A methionine on one of the target's helices anchored the starting contact with the nanobody's framework, offering its side chain to a leucine and a tyrosine and its backbone to a hydrogen bond. The target was an rRNA adenine methyltransferase from Bacteroidota.

Target sequence: MEFNQDNKVVQLCAAGMELEGQGKLIEANNRFEEAWNFASTDFEKFTAAHYMARQQKSILDKLNWDNTALKHALKINDDSIKETLPSLYLNIGKCYEDLSDFENAKINYKAAFSFSTYLPDNGYGNMIKAGINRALDRIN

Starting nanobody: QVQLVESGGGLVQPGRSLRLSCAASGYISNIKEMAWYRQAPGKQRELVASIHILIGTYYADSVKGRFTISRDNGKNTVYLQMNSLKPEDTAVYYCNVRGTDYWGQGTQVTVSS

Predicted complex (target, then binder):
């Protein structure tokens, strides 16, 4: 899948990524915030929320943004999004585990597992499946 | 500990092609986005291309249609195929695993007559 590079949210996120590469982290975060404030479609909100989550130092703030990203990802009417859901749920489960909220960690790890059949049969898919299985073993 | 090793740079004439490789080694369990940056002398590092497993690929306007980023997920290796090279593509090219401070030493690309 290629970004729609005429999309302003995509352009703002790319500008933020460029600023990150220059070590200008405050300015990069400002671009990601601008992307979020501009975002209107579910794809745009999913994208901006993902980059906002990466910028957070607080586990709770990261979790809130990851949940926002998931909420919008689930509304995208594109079958390719299903292959991304295991990784999203795995990330959220890890945030809950790091916050010692083991019930919500387990819920999200089980959701990741339930979508694992959509993972591609390749190195990436196998890595994510292994991560899910390790997470379920830890929380069991 | 993560190490990134770029390779494939060199001196080429305008219009020619190069393929850069970036191999990530060490204990990396969560690579979702890798990117190529470049830095010409006296300029700031700029984003060239990125590949994100969830969101897709991105290309800077200056390289779109000429460069292609791809990834071998089995080896944690990212590639940058650079076609129709121009003198303005001259730079040190760096790869980075996004969300980390891990950068390689870079590989020099020089496009010159």
């Amino acid at each position: 899948m290629e970004f729609n590079q005429d999309n302003k949210v995509v352009q703002l996120c790319a500008a933020g990524m460029e600023l990150e590469g220059q070590g200008k982290l405050i300015e990069a975060n400002n671009r990601f915030e601008e992307a979020w404030n501009f975002a209107s479609t579910d794809f745009e909100k999913f994208t901006a929320a993902h980059y906002m989550a990466r910028q957070q130092k607080s586990i709770l703030d990261k979790l809130n943004w990851d949940n926002t990203a998931l909420k919008h990802a689930l509304k995208i009417n594109d079958d390719s999004i299903k292959e991304t859901l295991p990784s999203l749920y795995l990330n959220i489960g890890k945030c809950y585990e790091d916050l010692s909220d083991f019930e919500n960690a387990k819920i999200n790890y089980k959701a990741a597992f339930s979508f694992s059949t959509y993972l591609p049969d390749n190195g990436y898919g196998n890595m994510i499946k292994a991560g899910i299985n390790r997470a379920l073993d830890r929380i069991n | 500990q993560v190490q990134l090793v770029e390779s494939g740079g060199g001196l080429v004439q305008p219009g020619r092609s190069l393929r850069l490789s970036c191999a990530a080694s060490g204990y990396i369990s969560n690579i979702k986005e890798m990117a190529w940056y470049r830095q010409a002398p006296g300029k700031q590092r700029e984003l060239v291309a990125s590949i994100h497993i969830l969101i897709g690929t991105y290309y800077a306007d200056s390289v779109k249609g000429r460069f292609t980023i791809s990834r071998d997920n089995g080896k944690n290796t990212v590639y940058l195929q650079m076609n129709s090279l121009k003198p303005e593509d001259t730079a040190v090219y760096y790869c980075n695993v996004r969300g980390t401070d891990y950068w390689g030493q870079g590989t020099q690309v020089t496009v010159s007559s």

All structures and outcomes here were computed, and none was measured by experiment. Residues are numbered sequentially along each chain, without an antibody scheme. Each mutant was made from the baseline, the best binder up to that point.

The first mutant was T57->I/R98->E. In CDR2, T57 had grazed the target's N-terminus, while R98 in CDR3 had formed a salt bridge with target E20, close to the like charge of target R54. Predicted binding dropped sharply, and no reliable complex emerged. A carboxylate facing E20 may have turned attraction into repulsion, though neither mutation was tested alone.

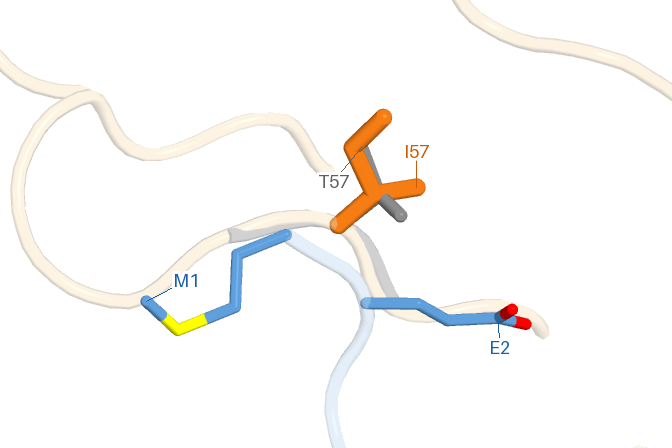
T57->I overlaid on the earlier pose near target M1 and E2, with the old side chain gray, the new one orange and target residues blue. In every panel, a dashed line is a polar contact in that particular model; the text goes by what most predictions agree on, which may be fewer bonds.

E33->R/S50->G replaced a CDR1 glutamate hydrogen-bonded to target Y51 and a CDR2 serine that brushed target M17. Checked in silico, it looked like a severe downgrade, and the binder could not be placed with confidence. Arginine might have been repelled by target R54 nearby.

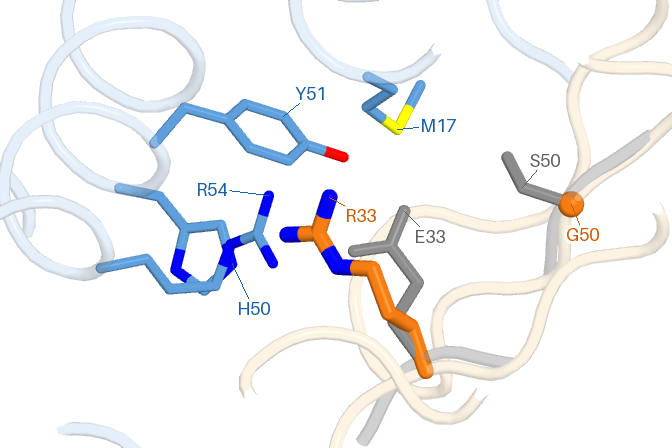
E33->R/S50->G overlaid on the earlier pose, with target M17, H50, Y51 and R54.

S50->F/R98->Q changed the serine beside target M17 and the arginine paired with target E20. With both mutations in place, the modelled binder appeared to outbind the baseline, and it took over that role. F50 packed against target A14 and M17, and Q98 also reached M17. Covering this nonpolar patch and easing repulsion from target R54 plausibly outweighed the lost salt bridge.

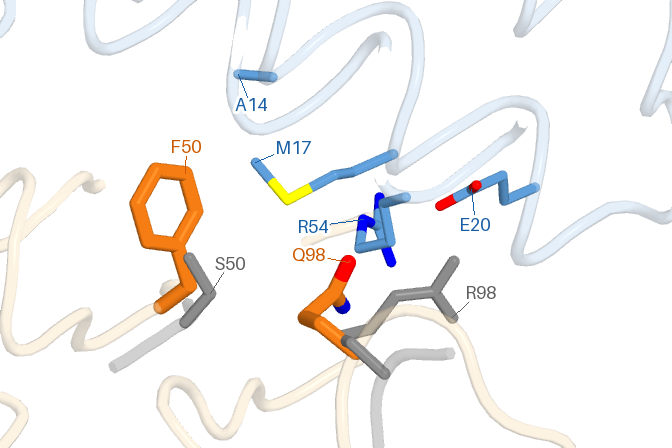
S50->F/R98->Q with target A14, M17, E20 and R54.

S29->F/F50->L/I53->L/Y58->H altered a light contact with target M127, the ring over target A14 and M17, an isoleucine against target Y124, and a tyrosine against target Q5 and A14. Computed affinity moved steeply downward. With no trustworthy pose, the loss could not be traced to any one mutation.

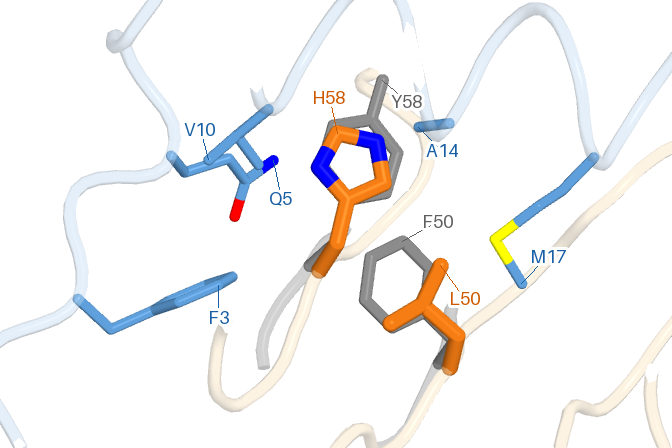
F50->L/Y58->H with target F3, Q5, V10, A14 and M17.

In I55->L/Y58->R, the outgoing CDR2 isoleucine had lain against target F43, T47 and Y51, and the tyrosine against target Q5 and A14. Expected binding fell heavily, again without a credible complex. A flexible, charged arginine may have been a poor substitute for a flat ring, though the altered branching at binder position 55 could also have mattered.

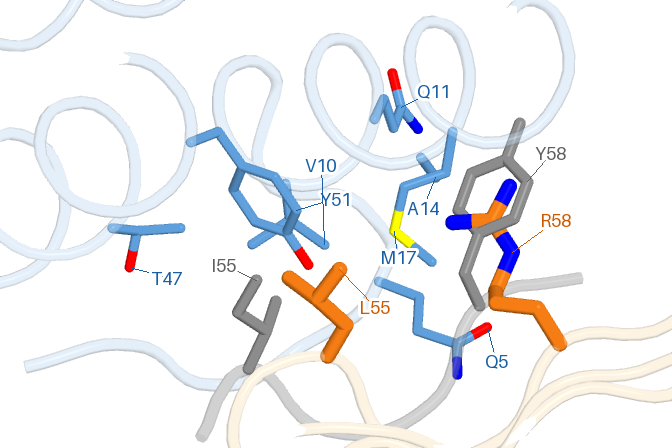
I55->L/Y58->R with target Q5, A14, T47 and Y51.

F50->G/Y58->I/Y59->P/Q98->V replaced the side chains covering target Q5, A14 and M17, along with Y59, whose backbone had hydrogen-bonded to that Q5. In silico, this looked like a downgrade. G50 scarcely reached target M17, although V98 still met it, and I58 lay against target F3 instead. P59 touched target Q5 without the hydrogen bond, consistent with proline's lack of an amide hydrogen. Lost packing and lost bonding probably both contributed.

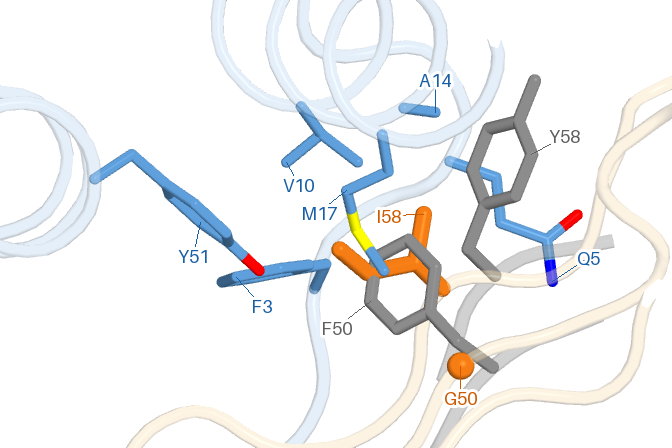
F50->G/Y58->I with target F3, Q5, A14 and M17.

S29->K/Y59->S changed the CDR1 serine skimming target M127 and the tyrosine whose backbone held target Q5. The mutant was predicted to roughly match the baseline and was not kept. K29 stayed peripheral and S59 preserved the hydrogen bond, suggesting that this position worked mainly through its backbone.

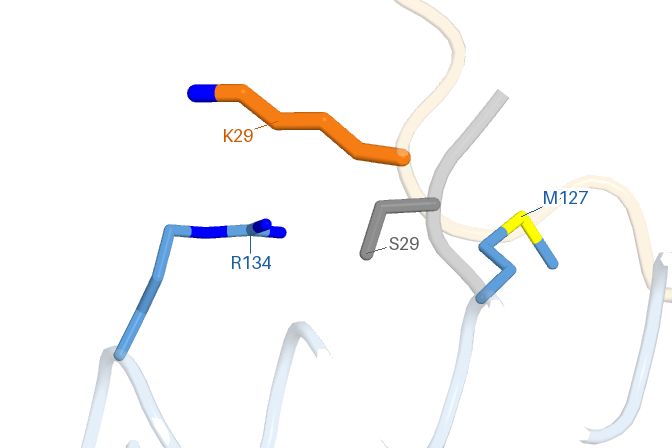
S29->K with target M127 and R134.

Before I31->K/L54->H, the CDR1 isoleucine had only grazed target Y124 and M127, while the CDR2 leucine had rested on target F46 and T84. Modelled affinity moved upward, and both mutations were carried forward. H54 kept the leucine's partners and K31 found no lasting one, but binder E33 gained a salt bridge to target R54 and packing against target Y51. The benefit may therefore have been indirect.

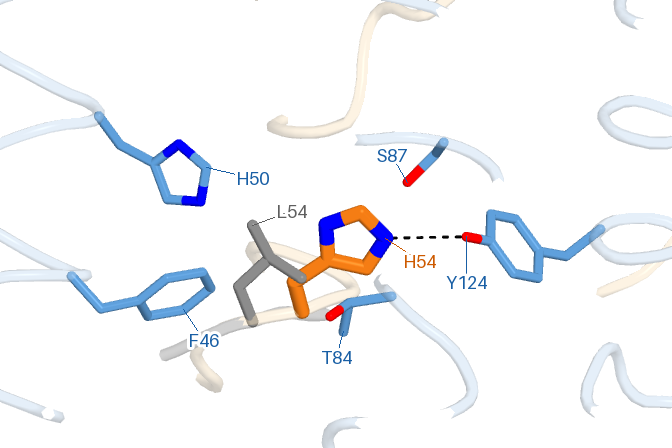
L54->H with target F46, H50, T84, S87 and Y124.

N30->I/H52->G removed a CDR1 asparagine lightly touching target I128 and a CDR2 histidine packed against target H50. Predicted binding stayed about level, and the baseline stood. I30 met target M127, while G52 made no stable contact. Binder E33 and H54 engaged target H50, perhaps compensating, although E33 let go of target Y51.

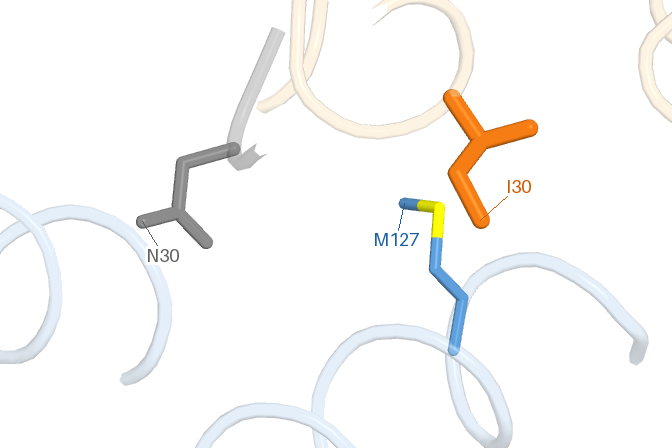
N30->I beside target M127, with the old binder overlaid on the new pose.

H52->M alone then replaced that histidine against target H50. The computation indicated an upgrade, and the mutant became the baseline. The pose shifted, with M52 settling among target F3, V10 and Y51 and binder N30 hydrogen-bonding to the backbone of target S87. A flexible, nonpolar side chain apparently suited this hydrophobic cluster well enough to offset losing the salt bridge to target R54.

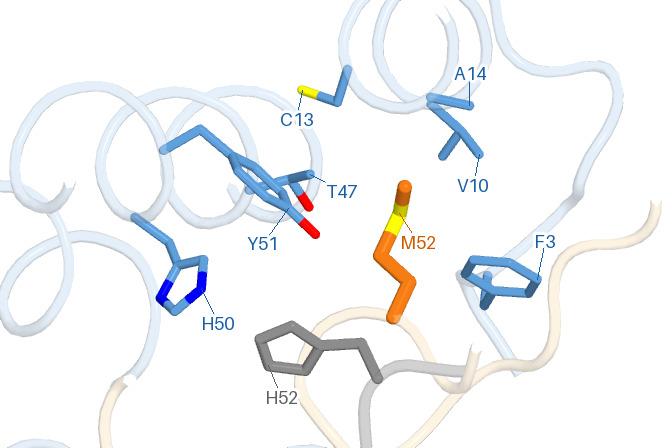
H52->M with target F3, V10, H50 and Y51.

Y27->N/I55->V changed a CDR1 tyrosine at the edge of target R134 and an isoleucine now resting on target I81. The modelled binder appeared to equal the baseline, which was retained. N27 hydrogen-bonded to R134, but the shorter V55 had no steady partner and binder N30 released target S87. Gains and losses probably cancelled.

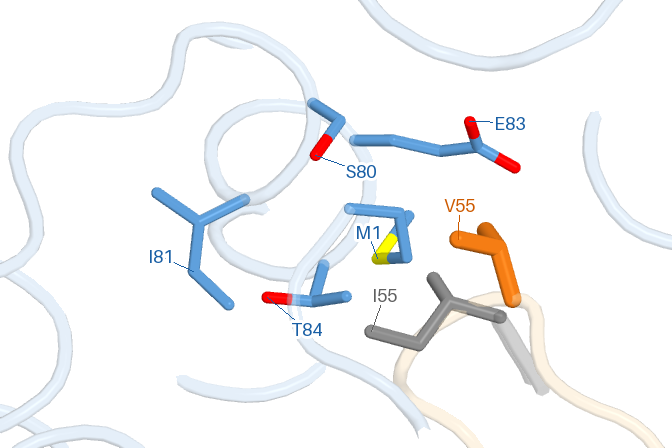
I55->V with target S80, I81, E83 and T84.

In N30->S/Y58->D, the original asparagine had hydrogen-bonded to target S87 and N91 and touched target L90 and I128; the tyrosine had covered target Q5 and A14. Predicted affinity moved far downward. In a shifted pose, S30 retained only target I128, and D58 lay against target F3 and Q5. Lost hydrogen bonds and a charge beside a nonpolar ring were both plausible costs.

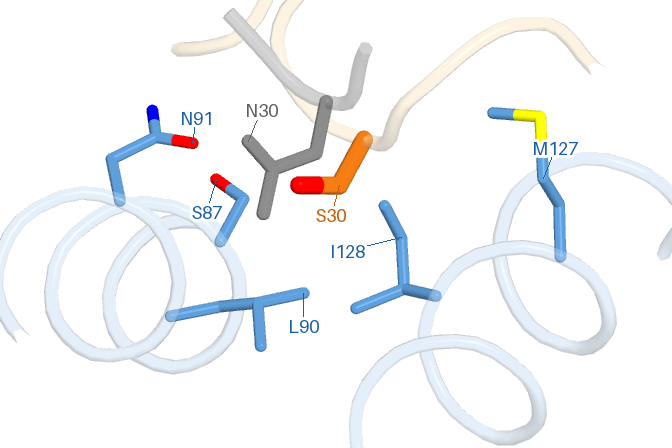
N30->S with target S87, L90, N91, M127 and I128.

I28->L/S29->P/G56->M/G99->D spanned all three CDRs. I28 had brushed target M127, G56 target F3, and G99 target E20 and R54, while S29 had lacked a stable contact. Computed binding rose, and all four mutations joined the baseline. M56 packed against target F3 and F43, and L28 against target M127, whereas P29 and D99 had no lasting partners. Added hydrophobic burial was a likely reason, though no mutation was isolated.

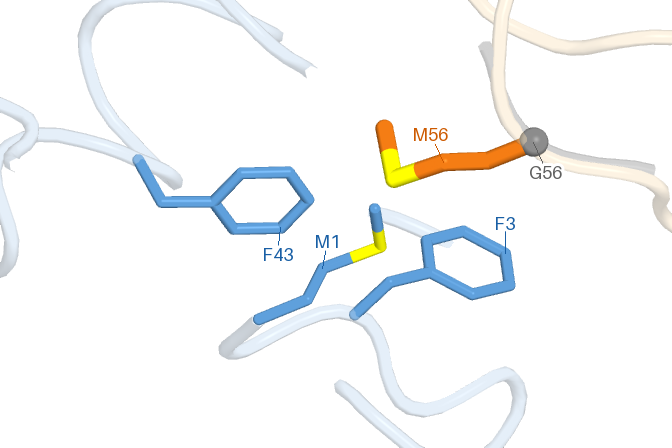
G56->M with target M1, F3 and F43.

K31->W replaced a lysine that by now lay against target R54 and N91. Checked in silico, it looked like a wash and was set aside. W31 touched only N91 of that pair, suggesting that this polar surface offered a large ring little extra to bury.

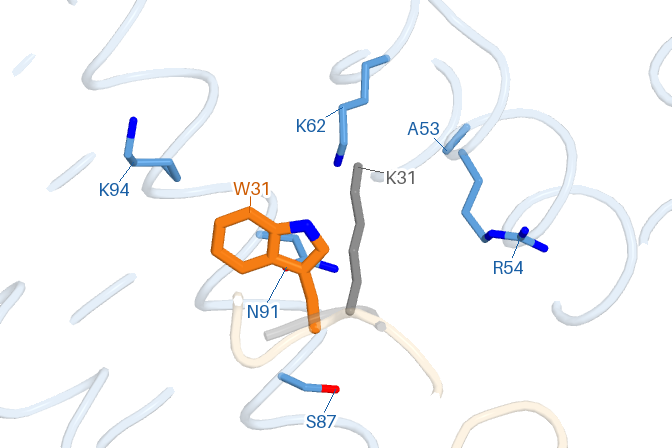
K31->W with target R54, K62, S87 and N91.

I55->M replaced an isoleucine seated against target I81, E83 and T84. The mutant was predicted to underperform the baseline. M55 met target Y124 instead, while binder L28 lost target M127 and binder H54 lost that same Y124. The longer, unbranched chain seemingly fitted the original seat less well and disturbed other contacts.

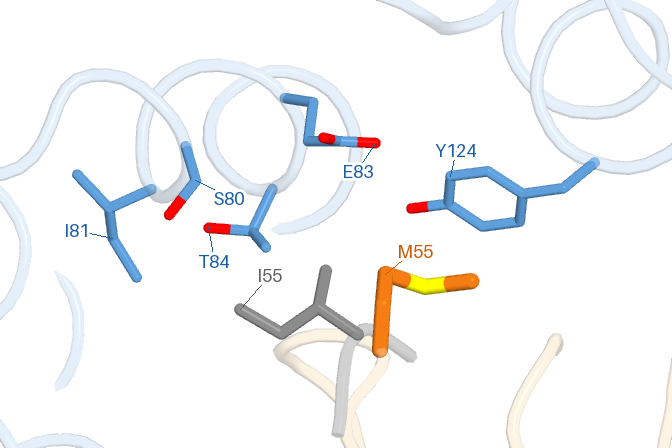
I55->M with target I81, E83, T84 and Y124.

F50->P/Y59->F changed the ring on target M17 and the residue bonded through its backbone to target Q5. Expected affinity fell steeply. Both contacts survived, so they did not explain the drop, although binder K31 lost target R54 and binder E33 its packing on target Y51. Since binder position 59 had earlier tolerated serine, backbone distortion by proline was the likelier cause.

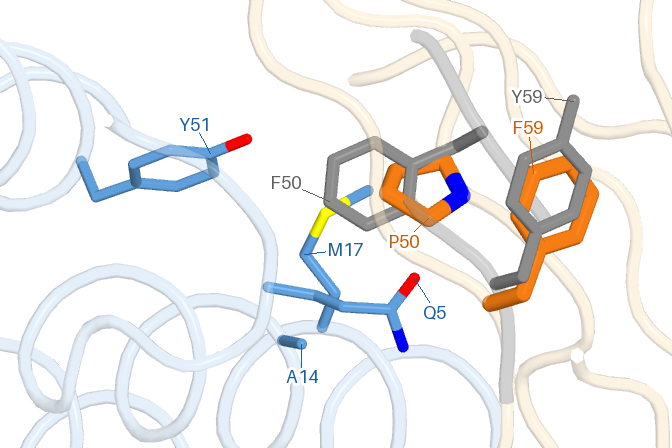
F50->P/Y59->F with target Q5, A14, M17 and Y51.

The best design overall carried I28->L/S29->P/I31->K/S50->F/H52->M/L54->H/G56->M/R98->Q/G99->D. It was predicted to bind far better than the starting nanobody, with a confidently modelled interface.

Final nanobody: QVQLVESGGGLVQPGRSLRLSCAASGYLPNKKEMAWYRQAPGKQRELVAFIMIHIMTYYADSVKGRFTISRDNGKNTVYLQMNSLKPEDTAVYYCNVQDTDYWGQGTQVTVSS

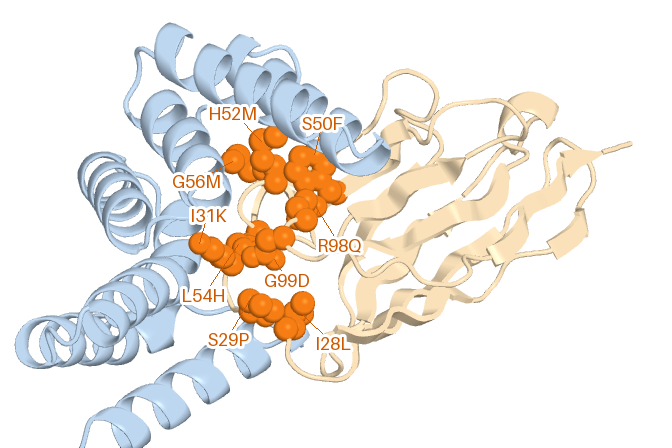
The final complex, with the target pale blue, the binder pale orange and side chains that differ from the start as orange spheres.

The predictions favored a binder whose CDR2 spread hydrophobic side chains across target F3, V10, M17, F43 and Y51. Methionine at binder position 52 had the clearest support, while F50 and M56 each arrived with other mutations, as did L28 against target M127 and the neutral Q98 beside target R54. Binder position 55 seemed to prefer a β-branched side chain, and every mutant lacking Y58 fared worse, although that tyrosine was never changed alone. Around this core, binder E33 hydrogen-bonded to target H50 and Y51, the backbone of binder Y59 held target Q5, and framework Y37, R45 and L47 gripped the target helix bearing M17. Binder positions 27, 29 and 31 appeared tolerant. The predictions argued, mostly through combined mutations, against charge reversal at binder positions 33 and 98, glycine or proline at 50 and a charge at 58, and more directly against methionine at 55.